Student: What is the target, and where does the binder sit?

Tutor: It is GroES, the bacterial co-chaperonin that caps the GroEL folding chamber. The site lies mostly on strands and loops, with hydrophobic side chains bordered by charged ones. All structures and binding effects here are computed predictions, not measurements.

Student: The target sequence is: MFQKLRPLGNHVWVELIEKNERTQGGIFIPDSAKEKTQTATVLAVGPGKLSANSILIPMQVQVGDVVFFGKFSGVPAGDKFMILKEEDILGIVER

The starting minibinder, 82 residues long, is: SNPSDKYTQAEKEEIYDFFEEQFIYFMGLLGVEDTVEAKEAALDEFVRLRAKHFRSSLGDEAIPYIAVLNEWRERMAKKINQ

Backbone model:
Amino acid sequence: MFQKLRPLGNHVWVELIEKNERTQGGIFIPDSAKEKTQTATVLAVGPGKLSANSILIPMQVQVGDVVFFGKFSGVPAGDKFMILKEEDILGIVER
Amino acid sequence: SNPSDKYTQAEKEEIYDFFEEQFIYFMGLLGVEDTVEAKEAALDEFVRLRAKHFRSSLGDEAIPYIAVLNEWRERMAKKINQ
Repeated sequence: MFQKLRPLGNHVWVELIEKNERTQGGIFIPDSAKEKTQTATVLAVGPGKLSANSILIPMQVQVGDVVFFGKFSGVPAGDKFMILKEEDILGIVER
Repeated sequence: SNPSDKYTQAEKEEIYDFFEEQFIYFMGLLGVEDTVEAKEAALDEFVRLRAKHFRSSLGDEAIPYIAVLNEWRERMAKKINQ
């Protein structure tokens, strides 16, 4: 399914990075004691989340960032695409 | 032994809740009809994609994650069929 997604709220549209591609690209992810993580490239970001005071909390990730997130996080949106919430993202590898 | 034994039952229940929440969102994204047949087809596609993502990301290290996914699939299939 190769349709463009426009994320709402604090959702993030990402393309997964395969294990072989990550290794060849020299991307280092710290080993967790319990869980392996997934990495992905950010393709699109939502406008942000409204706080309880109706203030827009802007996104901390941007298109082009390489992010890592928990193994069980995210919703599949195609063969190599997922939708994440910003809180699923553990960190940004490259900016 | 079962590869999913990497996780305690309490940990598995949390993972099942994550998969169910994700699956409900996935069905909404695809506009899945509220019929047993449509939900079962969506469940199959969700599981296929998640397993593919685990395998692609982790290679052979995906085995325990796919085992938990399949256990959740059986539970969810029962819910769909009541």

Each round is compared with the parent sequence, the best design so far. Round one is I15L, in the binder's first helix. What happens?

Tutor: Ile15 rests against target Phe72. With leucine, predicted affinity decreases, and no reliable binding pose emerges. The two side chains are the same size, so shape may matter here.

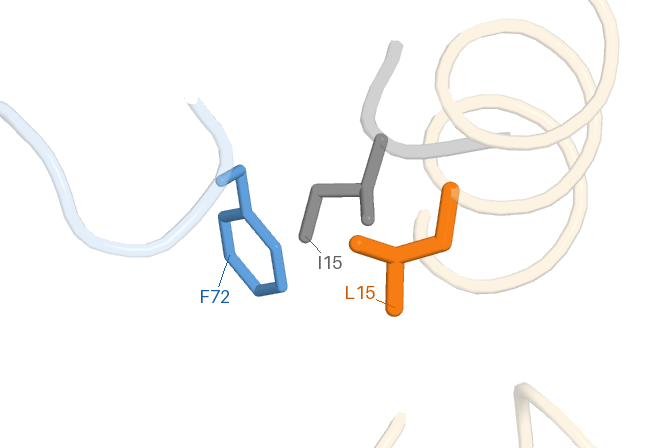
I15L beside target Phe72, with the old side chain gray, the new one orange and target residues blue. These views use one predicted model apiece and draw its polar contacts as dashes; some don't hold up in repeat predictions, and the text doesn't count them.

Student: And Y65F, in the third helix?

Tutor: Tyr65 lies against target Lys71 and Phe72. Predicted affinity decreases. The variant's placement is uncertain, and the original contacts don't explain why the hydroxyl should matter.

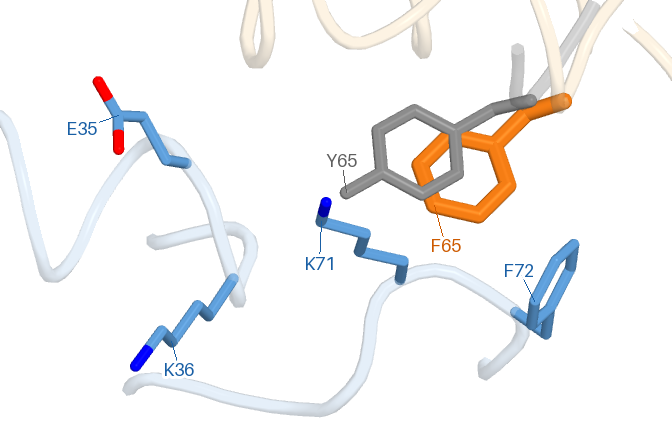
Y65F with target Glu35, Lys36, Lys71 and Phe72.

Student: What about R50M, in the second helix?

Tutor: Arg50 hydrogen-bonds to the target's Lys71 backbone and touches its Pro76 and Met82. The substitution decreases predicted affinity, leaving no dependable pose. Methionine's side chain cannot donate that hydrogen bond, a plausible cost.

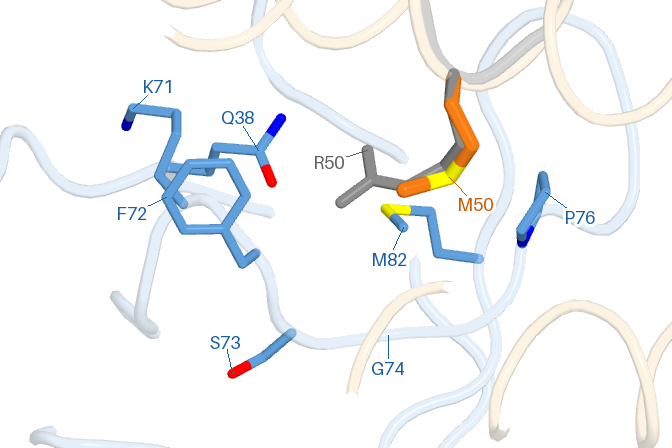
R50M laid onto the earlier pose, with target Lys71, Pro76 and Met82.

Student: How does F46Y fare?

Tutor: Phe46, also in the second helix, contacts target Pro76. This round brings a decrease in predicted affinity. The new arrangement is unclear, but a hydroxyl may be awkward in this nonpolar contact.

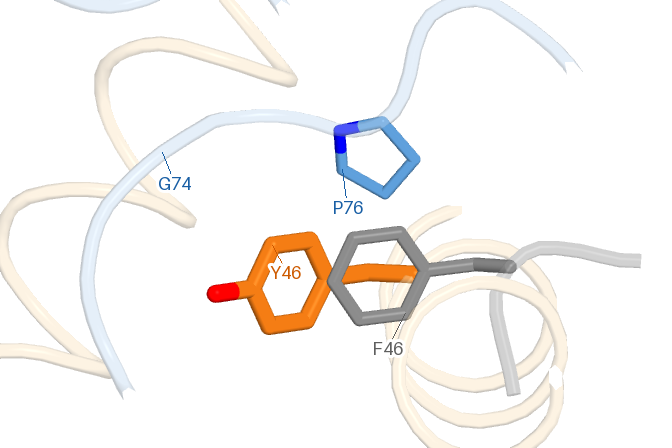
F46Y near target Gly74 and Pro76.

Student: And S57H?

Tutor: Ser57, late in that helix, only grazes target Lys19, Arg22 and Gln38. Histidine decreases predicted affinity and yields no trustworthy pose. Perhaps the ring needs more room than is available.

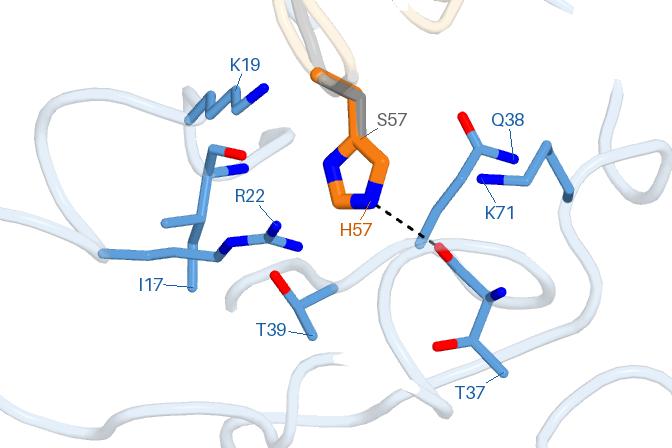
S57H among target Lys19, Arg22 and Gln38.

Student: What does F19Q do?

Tutor: Phe19, in the first helix, meets target Phe72. Predicted affinity decreases. The pose is unresolved, though a polar amide probably replaces an aromatic contact poorly.

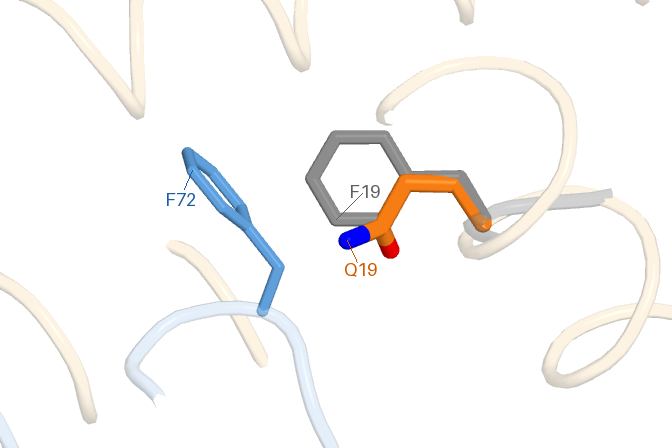
F19Q laid onto the earlier pose, beside target Phe72.

Student: What about R50Y?

Tutor: This replaces the arginine that bonds to the target's Lys71 backbone, and predicted affinity decreases. The variant cannot be placed with confidence. Together with methionine, it suggests that bulk cannot stand in for arginine's charged, hydrogen-bonding tip.

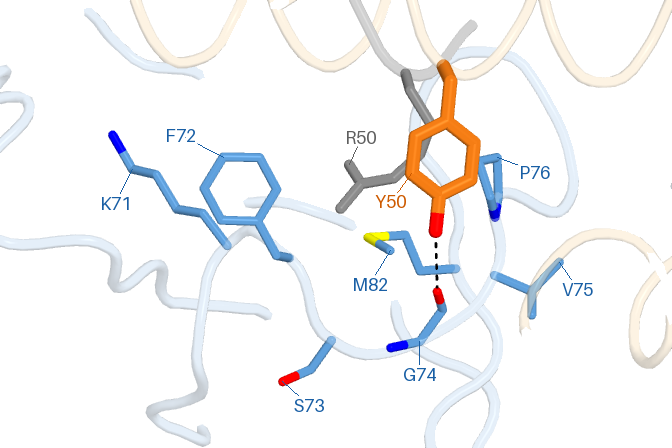
R50Y with target Lys71, Pro76 and Met82.

Student: And S56I, in the second helix?

Tutor: Ser56 forms a backbone-to-backbone hydrogen bond with target Lys19. Predicted affinity increases, so this variant becomes the parent sequence. Ile56 keeps the bond and adds packing against target Glu18 and Lys80, although binder Leu58 loses its backbone bond to target Lys19. These charged side chains have nonpolar stems, which isoleucine probably covers.

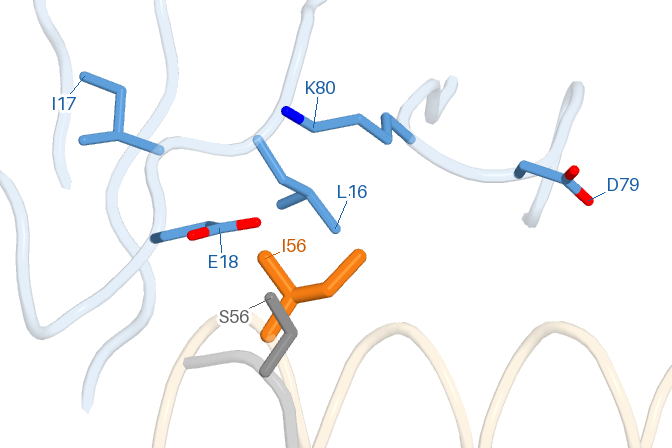
S56I with target Leu16, Glu18 and Lys80.

Student: What happens with H53W, one helical turn earlier?

Tutor: His53 nestles against target Leu16, Pro76 and Met82 while hydrogen-bonding to the target's backbone at Gly78 and Asp79. Predicted affinity decreases sharply, and no credible pose is found. Tryptophan is probably too large for this niche and unable to reproduce both of histidine's bonds.

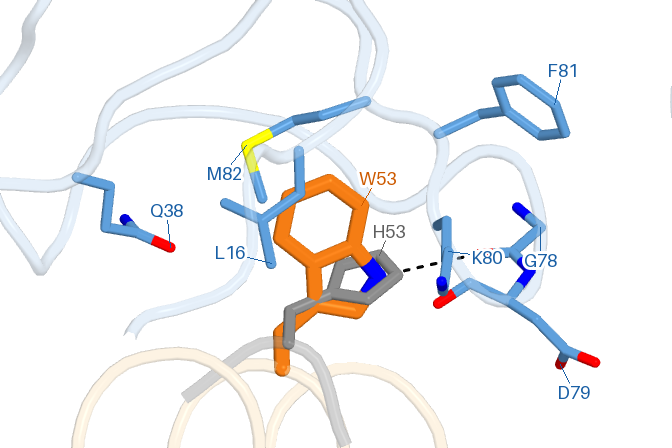
H53W with target Leu16, Gly78, Asp79 and Met82.

Student: How does I56V compare?

Tutor: Ile56 reaches both Glu18 and Lys80 on the target and shares a backbone bond with its Lys19. Shortening it decreases predicted affinity. Valine retains the bond and the Glu18 contact but misses Lys80, suggesting that the extra carbon provides useful reach. Isoleucine stays.

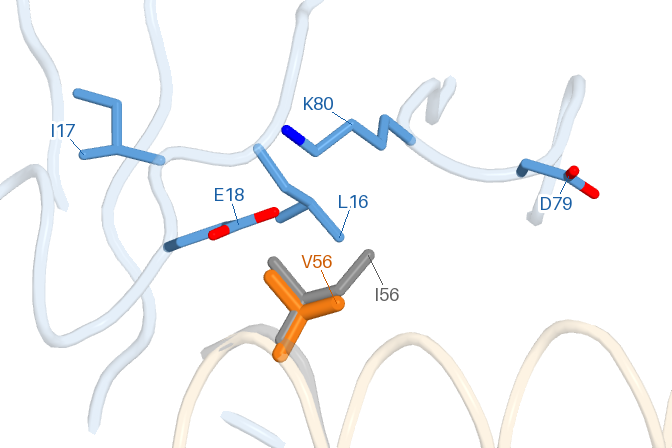
I56V with target Leu16, Glu18 and Lys80.

Student: And F18K, in the first helix?

Tutor: Phe18 has no consistent contact with the target. With lysine, predicted affinity increases, and the parent sequence now carries F18K as well as S56I. Lys18 merely brushes target Phe72, while farther along the helix binder Leu30 gains a contact with target Met1. Lysine may suit an exposed position better than phenylalanine does, but its own contacts don't explain the gain.

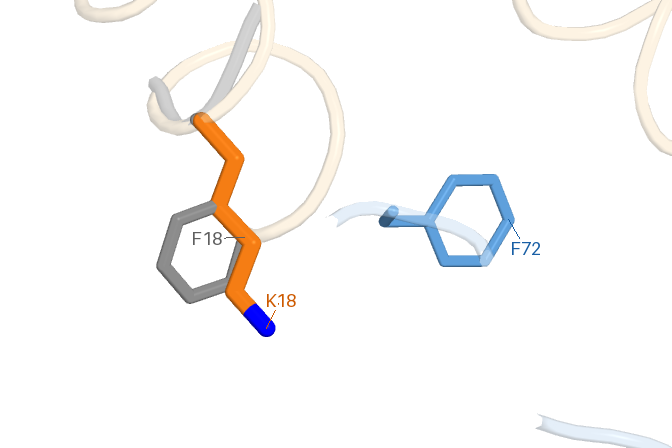
F18K near target Phe72.

Student: What does R50P do?

Tutor: In the current parent sequence, Arg50 bonds to the target's backbone at both Lys71 and Ser73, and still lies against its Pro76 and Met82. The result is a large decrease in predicted affinity, with no settled pose. Proline cannot make those bonds, and it also lacks the backbone NH that a helix relies on. A distorted second helix could explain why this drop is so steep.

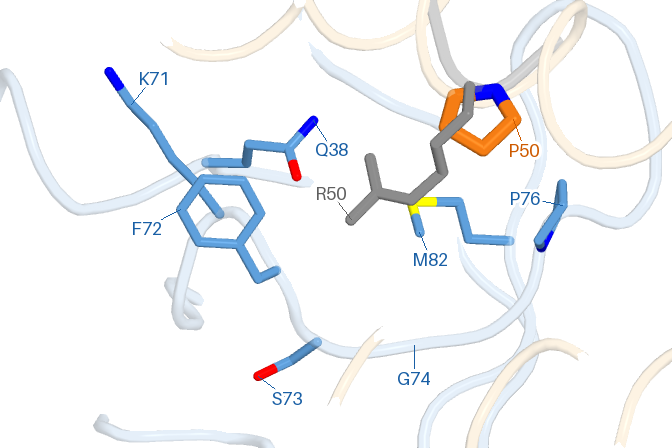
R50P with target Lys71, Ser73, Pro76 and Met82.

Student: How about its neighbor, L49Y?

Tutor: Leu49 sits against target Pro76, Gly78 and Asp79. Tyrosine decreases predicted affinity. It touches the same residues, but the salt bridge between binder Arg48 and target Asp79 disappears. The larger ring may disturb that charge pair while offering nothing in return.

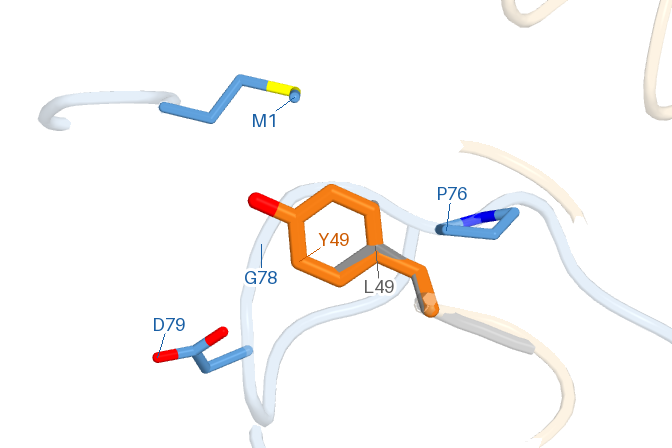
L49Y with target Pro76, Gly78 and Asp79.

Student: And L58F, at the end of the second helix?

Tutor: Leu58 makes only glancing contact with target Lys19 and Thr37. Predicted affinity increases in this round, so L58F joins the parent sequence. Phe58 lies against target Lys36, Thr37, Gln38 and Lys71. Its broad, flat ring probably fills space that leucine leaves open, covering the nonpolar parts of these polar residues.

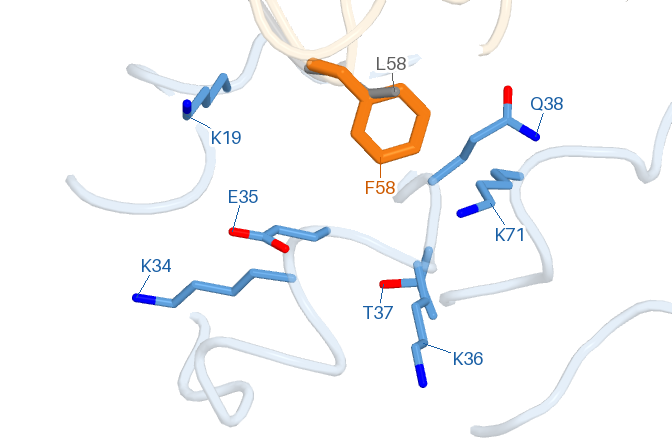
L58F with target Lys36, Thr37, Gln38 and Lys71.

Student: What comes of K52R?

Tutor: Lys52, in the same helix, touches target Asp79 and forms a salt bridge with it. Predicted affinity is essentially unchanged, and the parent sequence keeps lysine. Arg52 still touches Asp79, but a hydrogen bond to its backbone replaces the salt bridge, and binder Leu29 loses contact with target Phe2. The exchange appears to be roughly even.

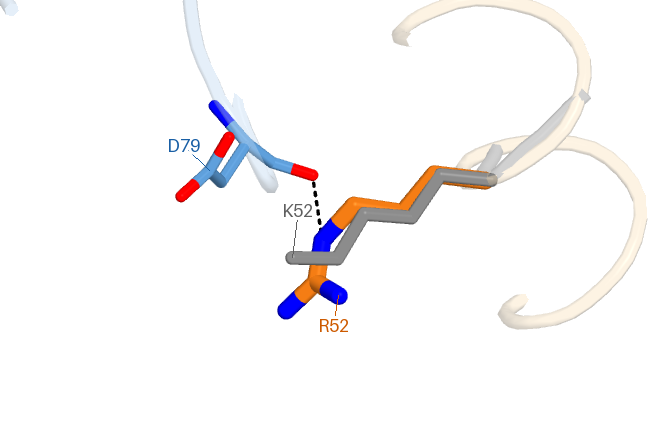
K52R beside target Asp79.

Student: What about Y25S, in the first helix?

Tutor: Tyr25 leans on target Val75 and Ile83. With serine, predicted affinity holds about steady, and the substitution is not carried forward. Ser25 reaches only Val75, which binder Phe26 no longer touches, while the backbone of binder Ser57 gains a hydrogen bond to target Arg22. That bond may offset the lost packing, or the tyrosine ring may simply contribute little.

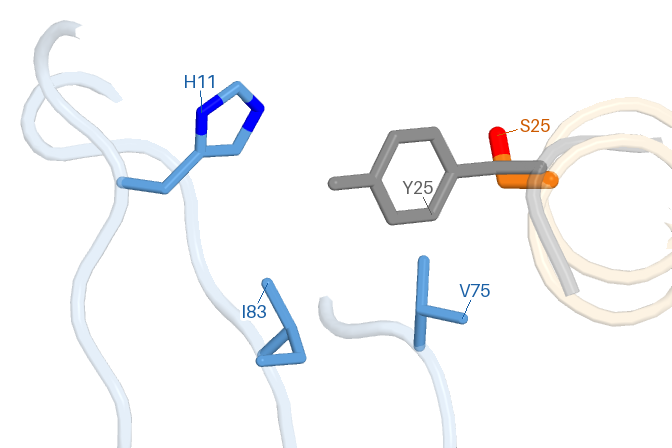
Y25S with target His11, Val75 and Ile83.

Student: And F26V?

Tutor: Phe26 spans target Val75 and Pro76. Predicted affinity decreases, so phenylalanine stays. Val26 touches only Val75, and elsewhere binder Leu29 parts from target Phe2 and binder Arg50 from target Met82. Valine seems too short to bridge the patch, and the surrounding interface may loosen as a result.

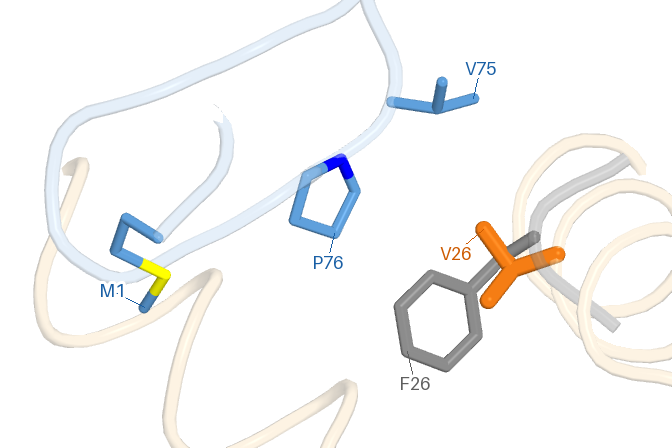
F26V with target Met1, Val75 and Pro76.

Student: Which design ranks highest overall?

Tutor: The one carrying F18K, S56I and L58F. Its predicted affinity is far higher than that of the starting design, and its interface is modelled with confidence. Its sequence is: SNPSDKYTQAEKEEIYDKFEEQFIYFMGLLGVEDTVEAKEAALDEFVRLRAKHFRISFGDEAIPYIAVLNEWRERMAKKINQ

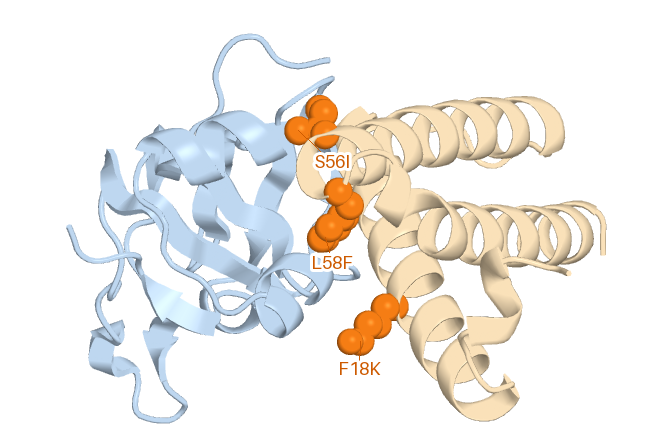
The whole final complex, with the target pale blue, the binder pale orange and the side chains of F18K, S56I and L58F as orange spheres.

Student: So what does this target want from a binder?

Tutor: The predictions favor nonpolar cover for two patches. Binder Ile15, Phe19 and Tyr65 gather around target Phe72, while binder Phe26, Phe46 and Leu49 cover the strand around target Pro76. Fit appears to matter, since even the mild substitutions I15L, F46Y and Y65F decrease predicted affinity.

They also favor arginine at binder position 50 and histidine at 53, each combining packing with hydrogen bonds to the target's backbone. At the polar rim, sizeable hydrophobic side chains come out ahead: isoleucine at 56, long enough to reach target Lys80, and phenylalanine at 58, against target Lys36 through Gln38. Lysine is preferred to phenylalanine at binder position 18, which hardly meets the target, while position 25 tolerates serine and 52 tolerates arginine.

The changes they disfavor most are proline at 50 and tryptophan at 53. They also argue against rings at 49 and 57, a polar amide at 19, and shortening 26 or 56 to valine.